The target was ribosome hibernation promoting factor from Bacillota: MRYNFIGKNMEVWEKTKEKIESKMARIEKFFPEETVVTVTLSSEKLGTNIEVTIPYHKRMIRAEVRDTDLTAALDQAVDILENQVVRYKKRLRTKVRQSAEAYRAEYESLHIAEEELDEEPLYKIERIKHFEVKPMDAEEAVMEMELIGHSFFVFRDAETENINVVYKRKNGSYGLIDPE

The starting design was a 72-residue minibinder: QSIFEQLIDLAIFILEFEDEESEAFENVVGVYAYPDAAKDAGDDDEGNYVLSLFVKEGGKLEKIEIHLDFSR

In silico complex, binder last:
């Protein structure tokens, strides 16, 4: 994570920046490494106001907390941000998680809807492709992806044993998705 | 993290794909992760899993099933 510190009516000292970064480390795992976090501090009569905004996919996650103790305000802000991310991840997991029966019902619904229109088909399934995940490294996965002419390739990383995906980028480089 | 949880995380990454320099998942309209009940002899989460992608191409729907066998 990269940090953009803003002091509205106060200076943001290096010790304060280090403390904020240390506390934010707990939620750093939820965000891409290049994520820019904006932290705004303002001195108020009854303490310090801390506002944290983090871009997360197509939305902004935000917490604003005031406390007489900066450490307490920061702890509360991190808790608010973590709760928002965890709840968002839970909603997505529920959406993508399926039993075999639930998946079959969804699949059949897509077919029925297309055929009922009796017009240009939107969801006519033309082909089903089956792939088996194999252990390899990312460089080998890229070669396999290019060989079969695909734009992405799912594999098991031979060192970590985790499921990864390589994908093609427009400039001829490749991206890697590692869920862990 | 279990293999099933990794597949769920992967499905989320695909749905929320944000690399402006890539079109790899541009046509993906659905992603689902589930146990392969047809190959699972019990309720063991260490069995087989499927990651299914629905890809829309030229008004047609293609289903890509990626089968993961982690039984040992």
């Amino acid at each position: 994570m990269r940090y953009n510190f803003i002091g509205k009516n106060m200076e943001v000292w290096e010790k304060t920046k280090e403390k904020i970064e240390s506390k934010m480390a707990r939620i750093e795992k939820f965000f891409p490494e290049e994520t820019v976090v904006t932290v705004t501090l303002s001195s108020e009569k009854l303490g310090t106001n801390i506002e944290v905004t983090i871009p997360y996919h197509k939305r902004m996650i935000r917490a604003e907390v005031r406390d007489t103790d900066l450490t307490a305000a920061l702890d509360q802000a991190v808790d608010i941000l973590e709760n928002q991310v965890v709840r968002y991840k839970k909603r997505l997991r529920t959406k993508v998680r399926q039993s075999a029966e639930a998946y079959r019902a969804e699949y059949e619904s897509l077919h029925i809807a297309e055929e009922e229109l009796d017009e240009e088909p939107l969801y006519k399934i033309e082909r089903i492709k089956h792939f088996e995940v194999k252990p390899m490294d990312a460089e080998e996965a890229v070669m396999e992806m290019e060989l079969i002419g695909h734009s992405f390739f799912v594999f098991r990383d031979a060192e970590t044993e985790n499921i990864n995906v390589v994908y093609k980028r427009k400039n001829g480089s490749y991206g890697l998705i590692d869920p862990e | 993290q279990s293999i099933f949880e990794q597949l769920i995380d992967l499905a989320i990454f695909i749905l929320e794909f944000e690399d402006e320099e890539s079109e790899a998942f541009e046509n993906v309209v659905g992603v689902y992760a589930y146990p392969d009940a047809a190959k699972d002899a019990g309720d063991d989460d260490e069995g087989n899993y499927v990651l299914s992608l629905f890809v829309k191409e030229g008004g047609k729907l293609e289903k890509i099933e990626i089968h993961l066998d982690f039984s040992r």

The site spanned a helical region of the target, from Leu92 to Tyr107, and a set of strands bearing Phe131, Phe152, Ile163, Val165, Tyr167 and Ile177. The binder's helix reached both regions, the following loop lay near target Lys170, and its third strand paired with the target's backbone. Structures and outcomes alike were computed, and binding was never measured. Below, replacements are always in the binder, and the residues they touch belong to the target.

The first design combined Ile12Leu and Glu18Val. Ile12, in the helix, had rested against Leu92 and Arg93, while Glu18, in the loop, hydrogen-bonded to target His57. Predicted affinity was about the same, and the starting design remained the current lead. In a shifted pose, Leu12 kept only Leu92, and Val18 met Tyr167 and Ile177. New nonpolar contact may have offset the lost hydrogen bonds.

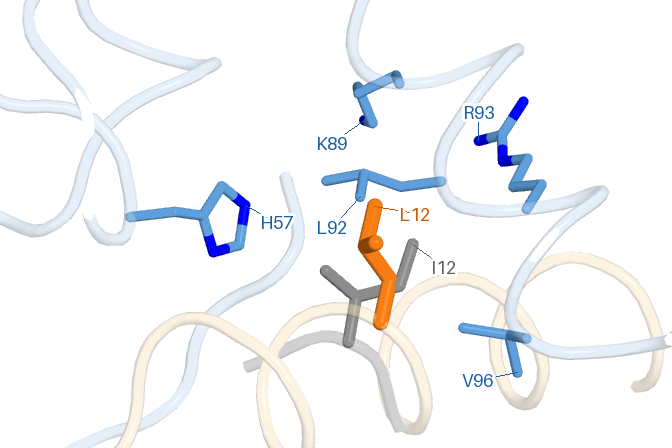
Ile12Leu near target Leu92 and Arg93, with the old side chain gray, the new one orange and target residues blue. In every panel, a dashed line is a polar contact in that particular model; the text follows the consensus of the predictions, so the two can differ.

Tyr32Glu and Leu61Ile came next. Tyr32, on the first strand, had touched Gln98, Tyr103 and Glu106; Leu61, on the third, touched Tyr123 and Ile125 and paired with the neighboring backbone. The result was a large predicted gain, and this design became the current lead. The binder repositioned, with Glu32 forming a salt bridge to Arg104 and Ile61 lying against Tyr103, Glu106 and Tyr107. A charge pair beside an aromatic patch plausibly favored this arrangement, though the two contributions could not be separated.

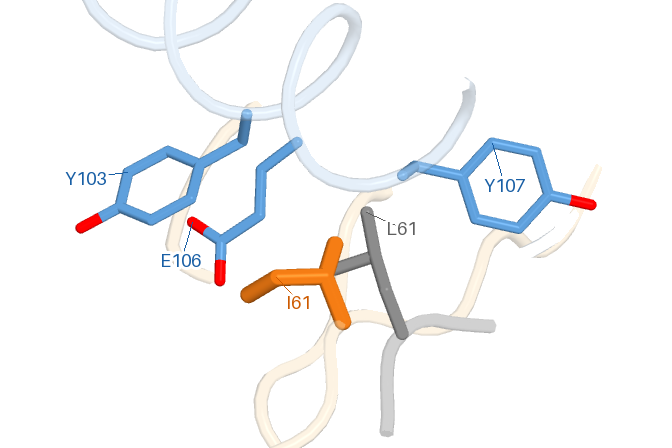
Leu61Ile with target Tyr103, Glu106 and Tyr107, the old binder laid onto the new pose.

Phe25Ala was paired with Glu65Met. From the loop, Phe25 had reached Phe152, Val165 and Ile177, while Glu65 made backbone hydrogen bonds to Arg127 and Lys129. The pair was expected to hurt badly and was dropped. The model could not place the binder reliably. Methionine can make the same backbone bonds, so removing the ring from a hydrophobic patch was the likelier cause.

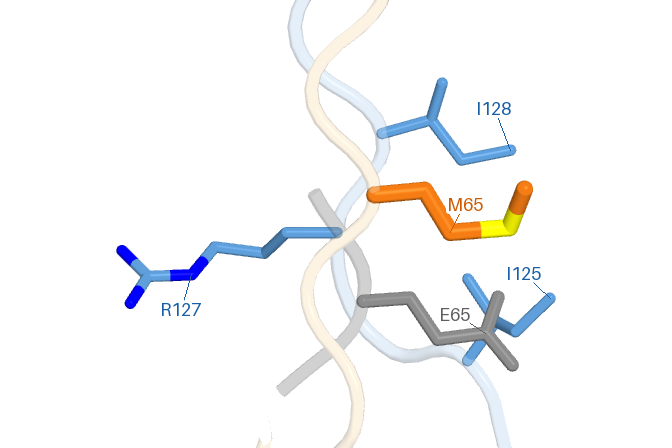
Glu65Met near target Ile125, Arg127 and Ile128.

Glu32Lys and Glu65Trp altered the partner of Arg104 and, again, the strand residue bonded to Arg127 and Lys129. Predicted affinity was far lower, so the current lead stood. Trp65 kept the backbone bonds and added Ile128, but the pose shifted and Lys32 sat near the similarly charged Arg97. Exchanging attraction for repulsion probably contributed.

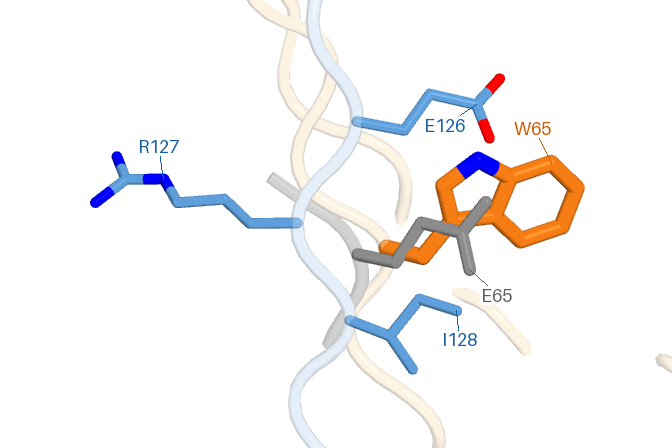
Glu65Trp near target Glu126, Arg127 and Ile128, the old binder laid onto the new pose.

Ile3Val shortened a helix residue that only grazed Arg156 and Ile163, and Ile66Leu reshaped a strand residue touching Phe131 and Phe152. No real change was predicted, and neither was kept. Val3 stayed peripheral, while Leu66 retained both rings and added Lys129. The aromatic patch apparently accepted either isomer.

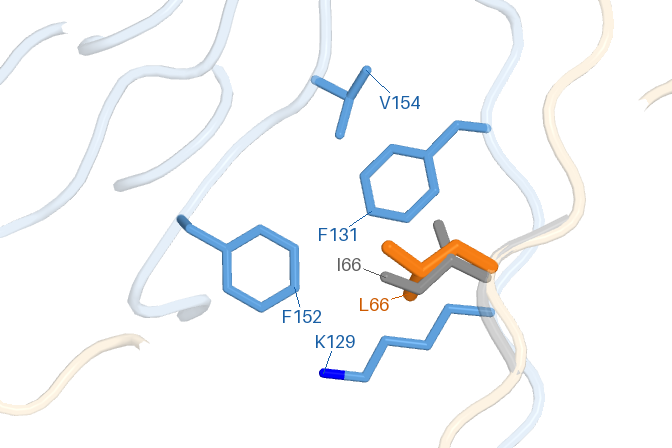
Ile66Leu with target Lys129, Phe131 and Phe152.

In the following design, Leu10Tyr changed a helix residue seated against Val165 and Pro179, and Glu20Gly a loop residue at the fringe of Lys170. This was expected to be a much weaker binder and was set aside. No dependable binding geometry emerged. Tyrosine may have been too large and polar for the leucine's place, or glycine may have loosened the loop.

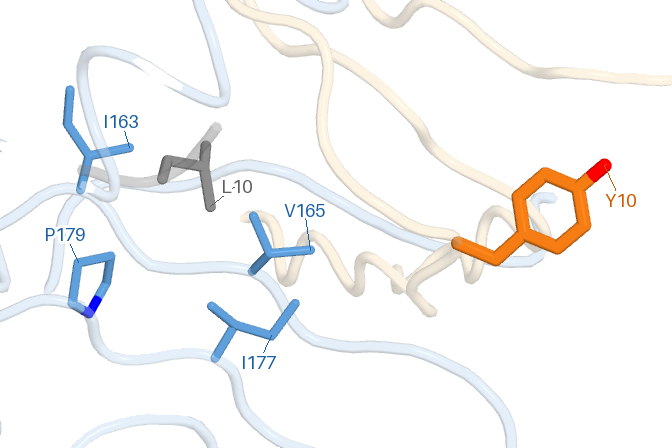
Leu10Tyr near target Val165 and Pro179, the variant laid onto the earlier design's pose.

Ile12Val came with Glu21Lys. Ile12 by now touched target His57, Leu92, Arg93 and Val96; Glu21 lay against Arg169 and bonded through its backbone to Lys170. Predicted affinity held level, leaving the current lead in place. Both new residues kept those contacts. Valine seemed large enough at position 12, and a backbone bond could survive a reversal of side-chain charge.

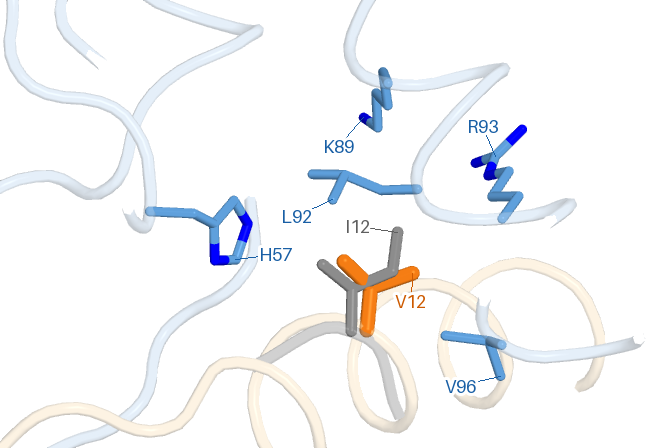
Ile12Val with target His57, Leu92, Arg93 and Val96.

Ile61Leu restored the original residue at a position now facing Tyr103, Glu106 and Tyr107, while Ile64Glu replaced one that scarcely reached Arg127 and Lys129. Together they were expected to help, and both entered the current lead. Leu61 kept the same partners, whereas Glu64 lay along Arg127 and formed a salt bridge with Lys129. Matching an acid to this basic strand was the more likely source of the gain.

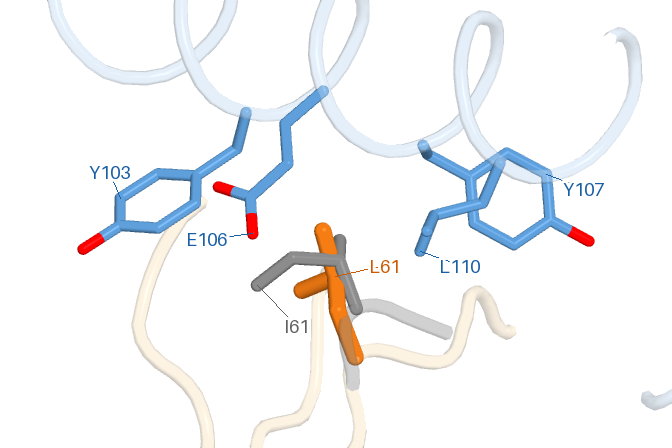
Ile61Leu with target Tyr103, Glu106 and Tyr107.

Ile8Glu and Lys56Arg involved a helix residue resting on Arg93 and a second-strand residue just within reach of Glu106. The prediction was essentially unchanged, and neither was adopted. Glu8 still touched Arg93, and Arg56 gained a salt bridge to Glu106. That bridge may have been worth little in competition with water.

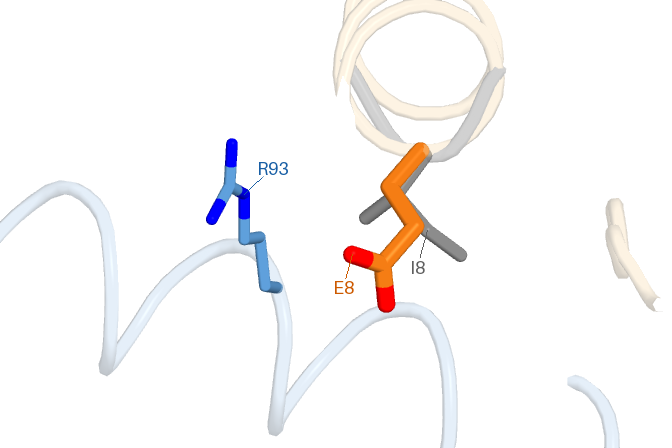
Ile8Glu beside target Arg93.

Gln6Leu was tested with Phe54Thr. Gln6, in the helix, had hydrogen-bonded to the backbone of Ile163, and Phe54, on the second strand, nestled against Tyr103, Arg104 and Tyr107. A predicted loss followed, and the current lead was retained. Leu6 still touched Ile163 but could not make the hydrogen bond, and Thr54 had almost no contact. The pose shifted, breaking binder Asp9's salt bridges to Lys89 and Arg93. Losing either the polar anchor or the ring could have been responsible.

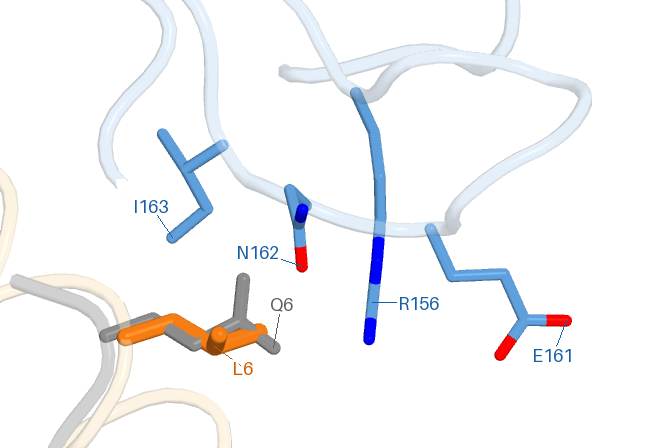
Gln6Leu near target Asn162 and Ile163, the old binder laid onto the new pose.

Glu18Ile changed a loop residue that brushed target Lys58, and Leu68Glu a strand residue set among Phe131, Val133 and Val154. Predicted affinity fell sharply, and the pair was discarded. The placement of the binder became uncertain. Since position 18 had earlier accepted valine, burying a charge in the hydrophobic patch at position 68 was the stronger suspect.

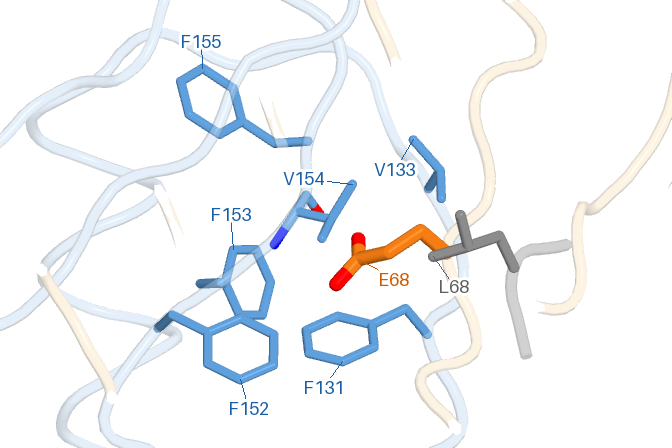
Leu68Glu near target Phe131, Val133 and Val154, the variant laid onto the earlier design's pose.

Phe17Ile was combined with Ser52Val. Phe17, in the loop, had touched Tyr167 and Ile177; Ser52, on the second strand, had no consistent partner. This design was expected to be a stronger binder and became the current lead. Ile17 kept both partners and Val52 found none, while the loop adjusted so that binder Glu21 took over from Asp19 in hydrogen bonding to Tyr167. The contacts did not clearly explain the gain, although valine's preference for strands might have steadied the fold.

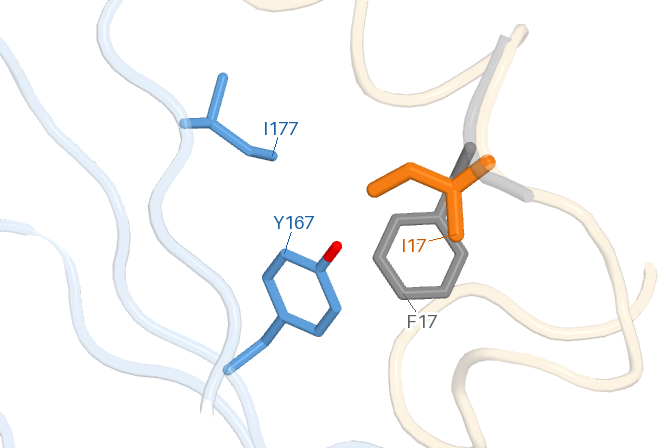
Phe17Ile with target Tyr167 and Ile177.

Glu32Ala and Leu68Trp revisited the salt bridge to Arg104 and the contact with Phe131, Val133 and Val154. The predicted loss was large, and neither was carried forward. In a displaced pose, Ala32 made only glancing contacts and Trp68 kept Val154 alone. The missing charge, the bulky indole or both may have unseated the binder.

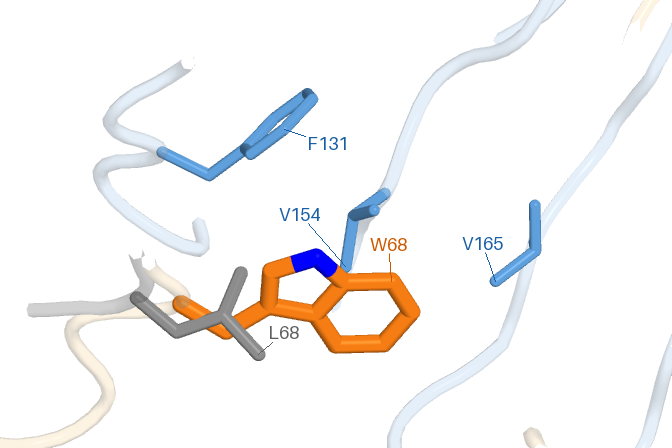
Leu68Trp near target Phe131 and Val154, the old binder laid onto the new pose.

Ile12Phe enlarged the residue facing target His57, Leu92, Arg93 and Val96, and Glu62Ala trimmed a strand residue lying against Arg127. The combination was expected to hurt considerably, so the current lead stayed. Phe12 lost target His57, as did the hydrogen bond from binder Glu16, and Ala62 touched Ile125 instead of Arg127. A ring may have crowded a place that tolerated leucine and valine, but removing an acid from beside the basic strand could also have mattered.

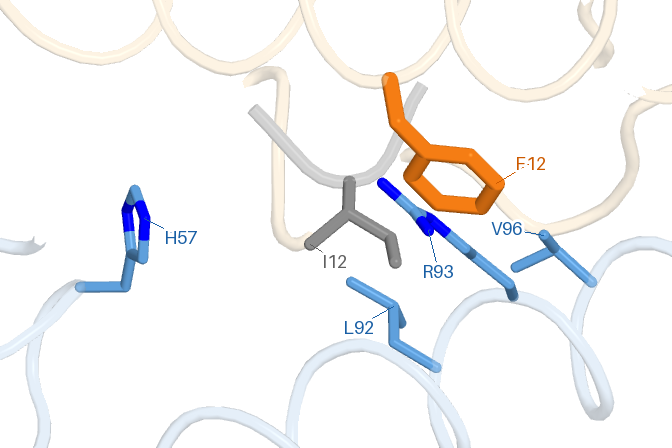
Ile12Phe with target His57, Leu92, Arg93 and Val96.

Glu32Met accompanied His67Lys. Glu32 had paired with Arg104, while His67 lay against Ile128 and His130 and made backbone bonds to Lys129 and Phe131. A far weaker binder was predicted, and the design went no further. The model settled on no trustworthy arrangement. Methionine could not sustain the salt bridge, and lysine brought positive charge to an already basic strand, so either could have contributed.

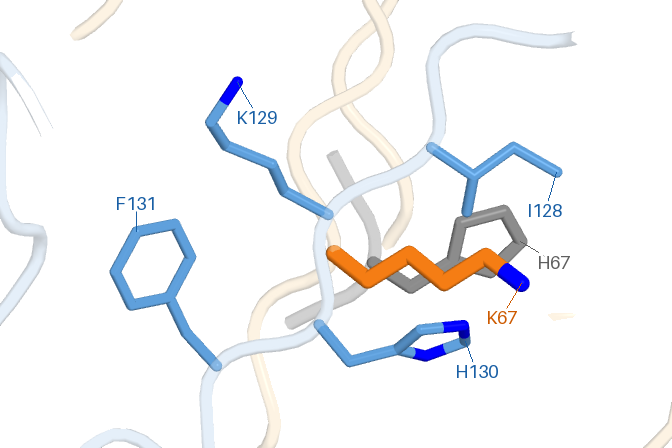
His67Lys near target Ile128, Lys129, His130 and Phe131, the variant laid onto the earlier design's pose.

Gln6Glu and Lys63Glu placed acids at the hydrogen bond to Ile163 and at a strand position touching Tyr107. Predicted affinity was much lower, and both were rejected. Glu6 kept its contacts, but Glu63 formed salt bridges with Arg87 and Arg91 in a shifted pose, and binder Asp9 lost Lys89. Those arginines may have drawn the binder away from a better overall fit.

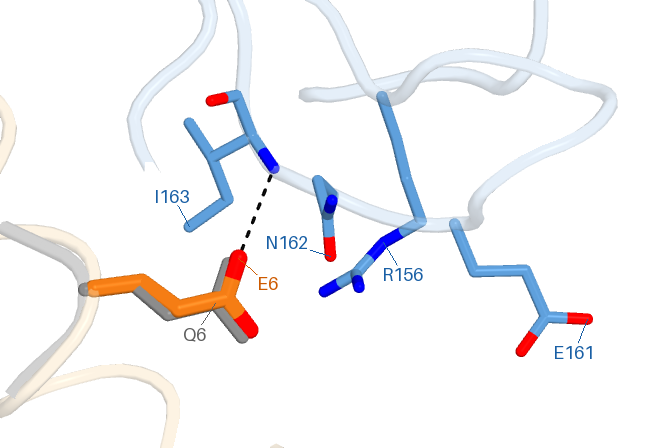
Gln6Glu near target Asn162 and Ile163, the old binder laid onto the new pose.

The best design carried Phe17Ile, Tyr32Glu, Ser52Val and Ile64Glu, with position 61 back at leucine. Its interface was modelled with confidence, and its predicted affinity was far higher than at the start: QSIFEQLIDLAIFILEIEDEESEAFENVVGVEAYPDAAKDAGDDDEGNYVLVLFVKEGGKLEKEEIHLDFSR

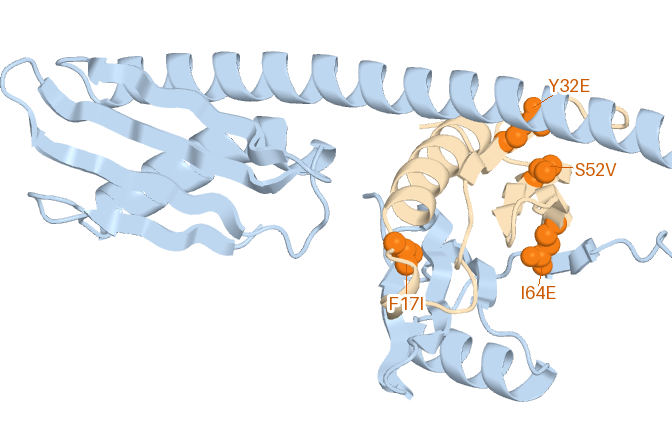
The whole final complex, with the target pale blue, the binder pale orange and side chains that differ from the start as orange spheres.

Because replacements came in pairs, the lessons for single positions remained inferences. The predictions favored nonpolar anchors of fitting size: leucine at binder position 10 against target Val165 and Pro179, a modest aliphatic residue at 12 against Leu92 and Val96, isoleucine at 17 against Tyr167, and phenylalanine at 25 against Phe152. Binder Phe54 and leucine or isoleucine at 61 suited the target's Tyr103 and Tyr107. Along the paired strand, isoleucine or leucine at 66 and leucine at 68 covered the patch around target Phe131.

Around these anchors, the predictions favored binder glutamates at 32 and 64, facing target Arg104 and Lys129, with binder Gln6, Glu62, Lys63 and His67 left in place. They disfavored designs that removed the acid at 32, stripped the rings from 25 or 54, put bulky aromatics at 10, 12 or 68, or buried a charge at 68. New salt bridges accompanied a predicted gain only in some designs, and those made at position 63 came with a displaced binder and a large predicted loss.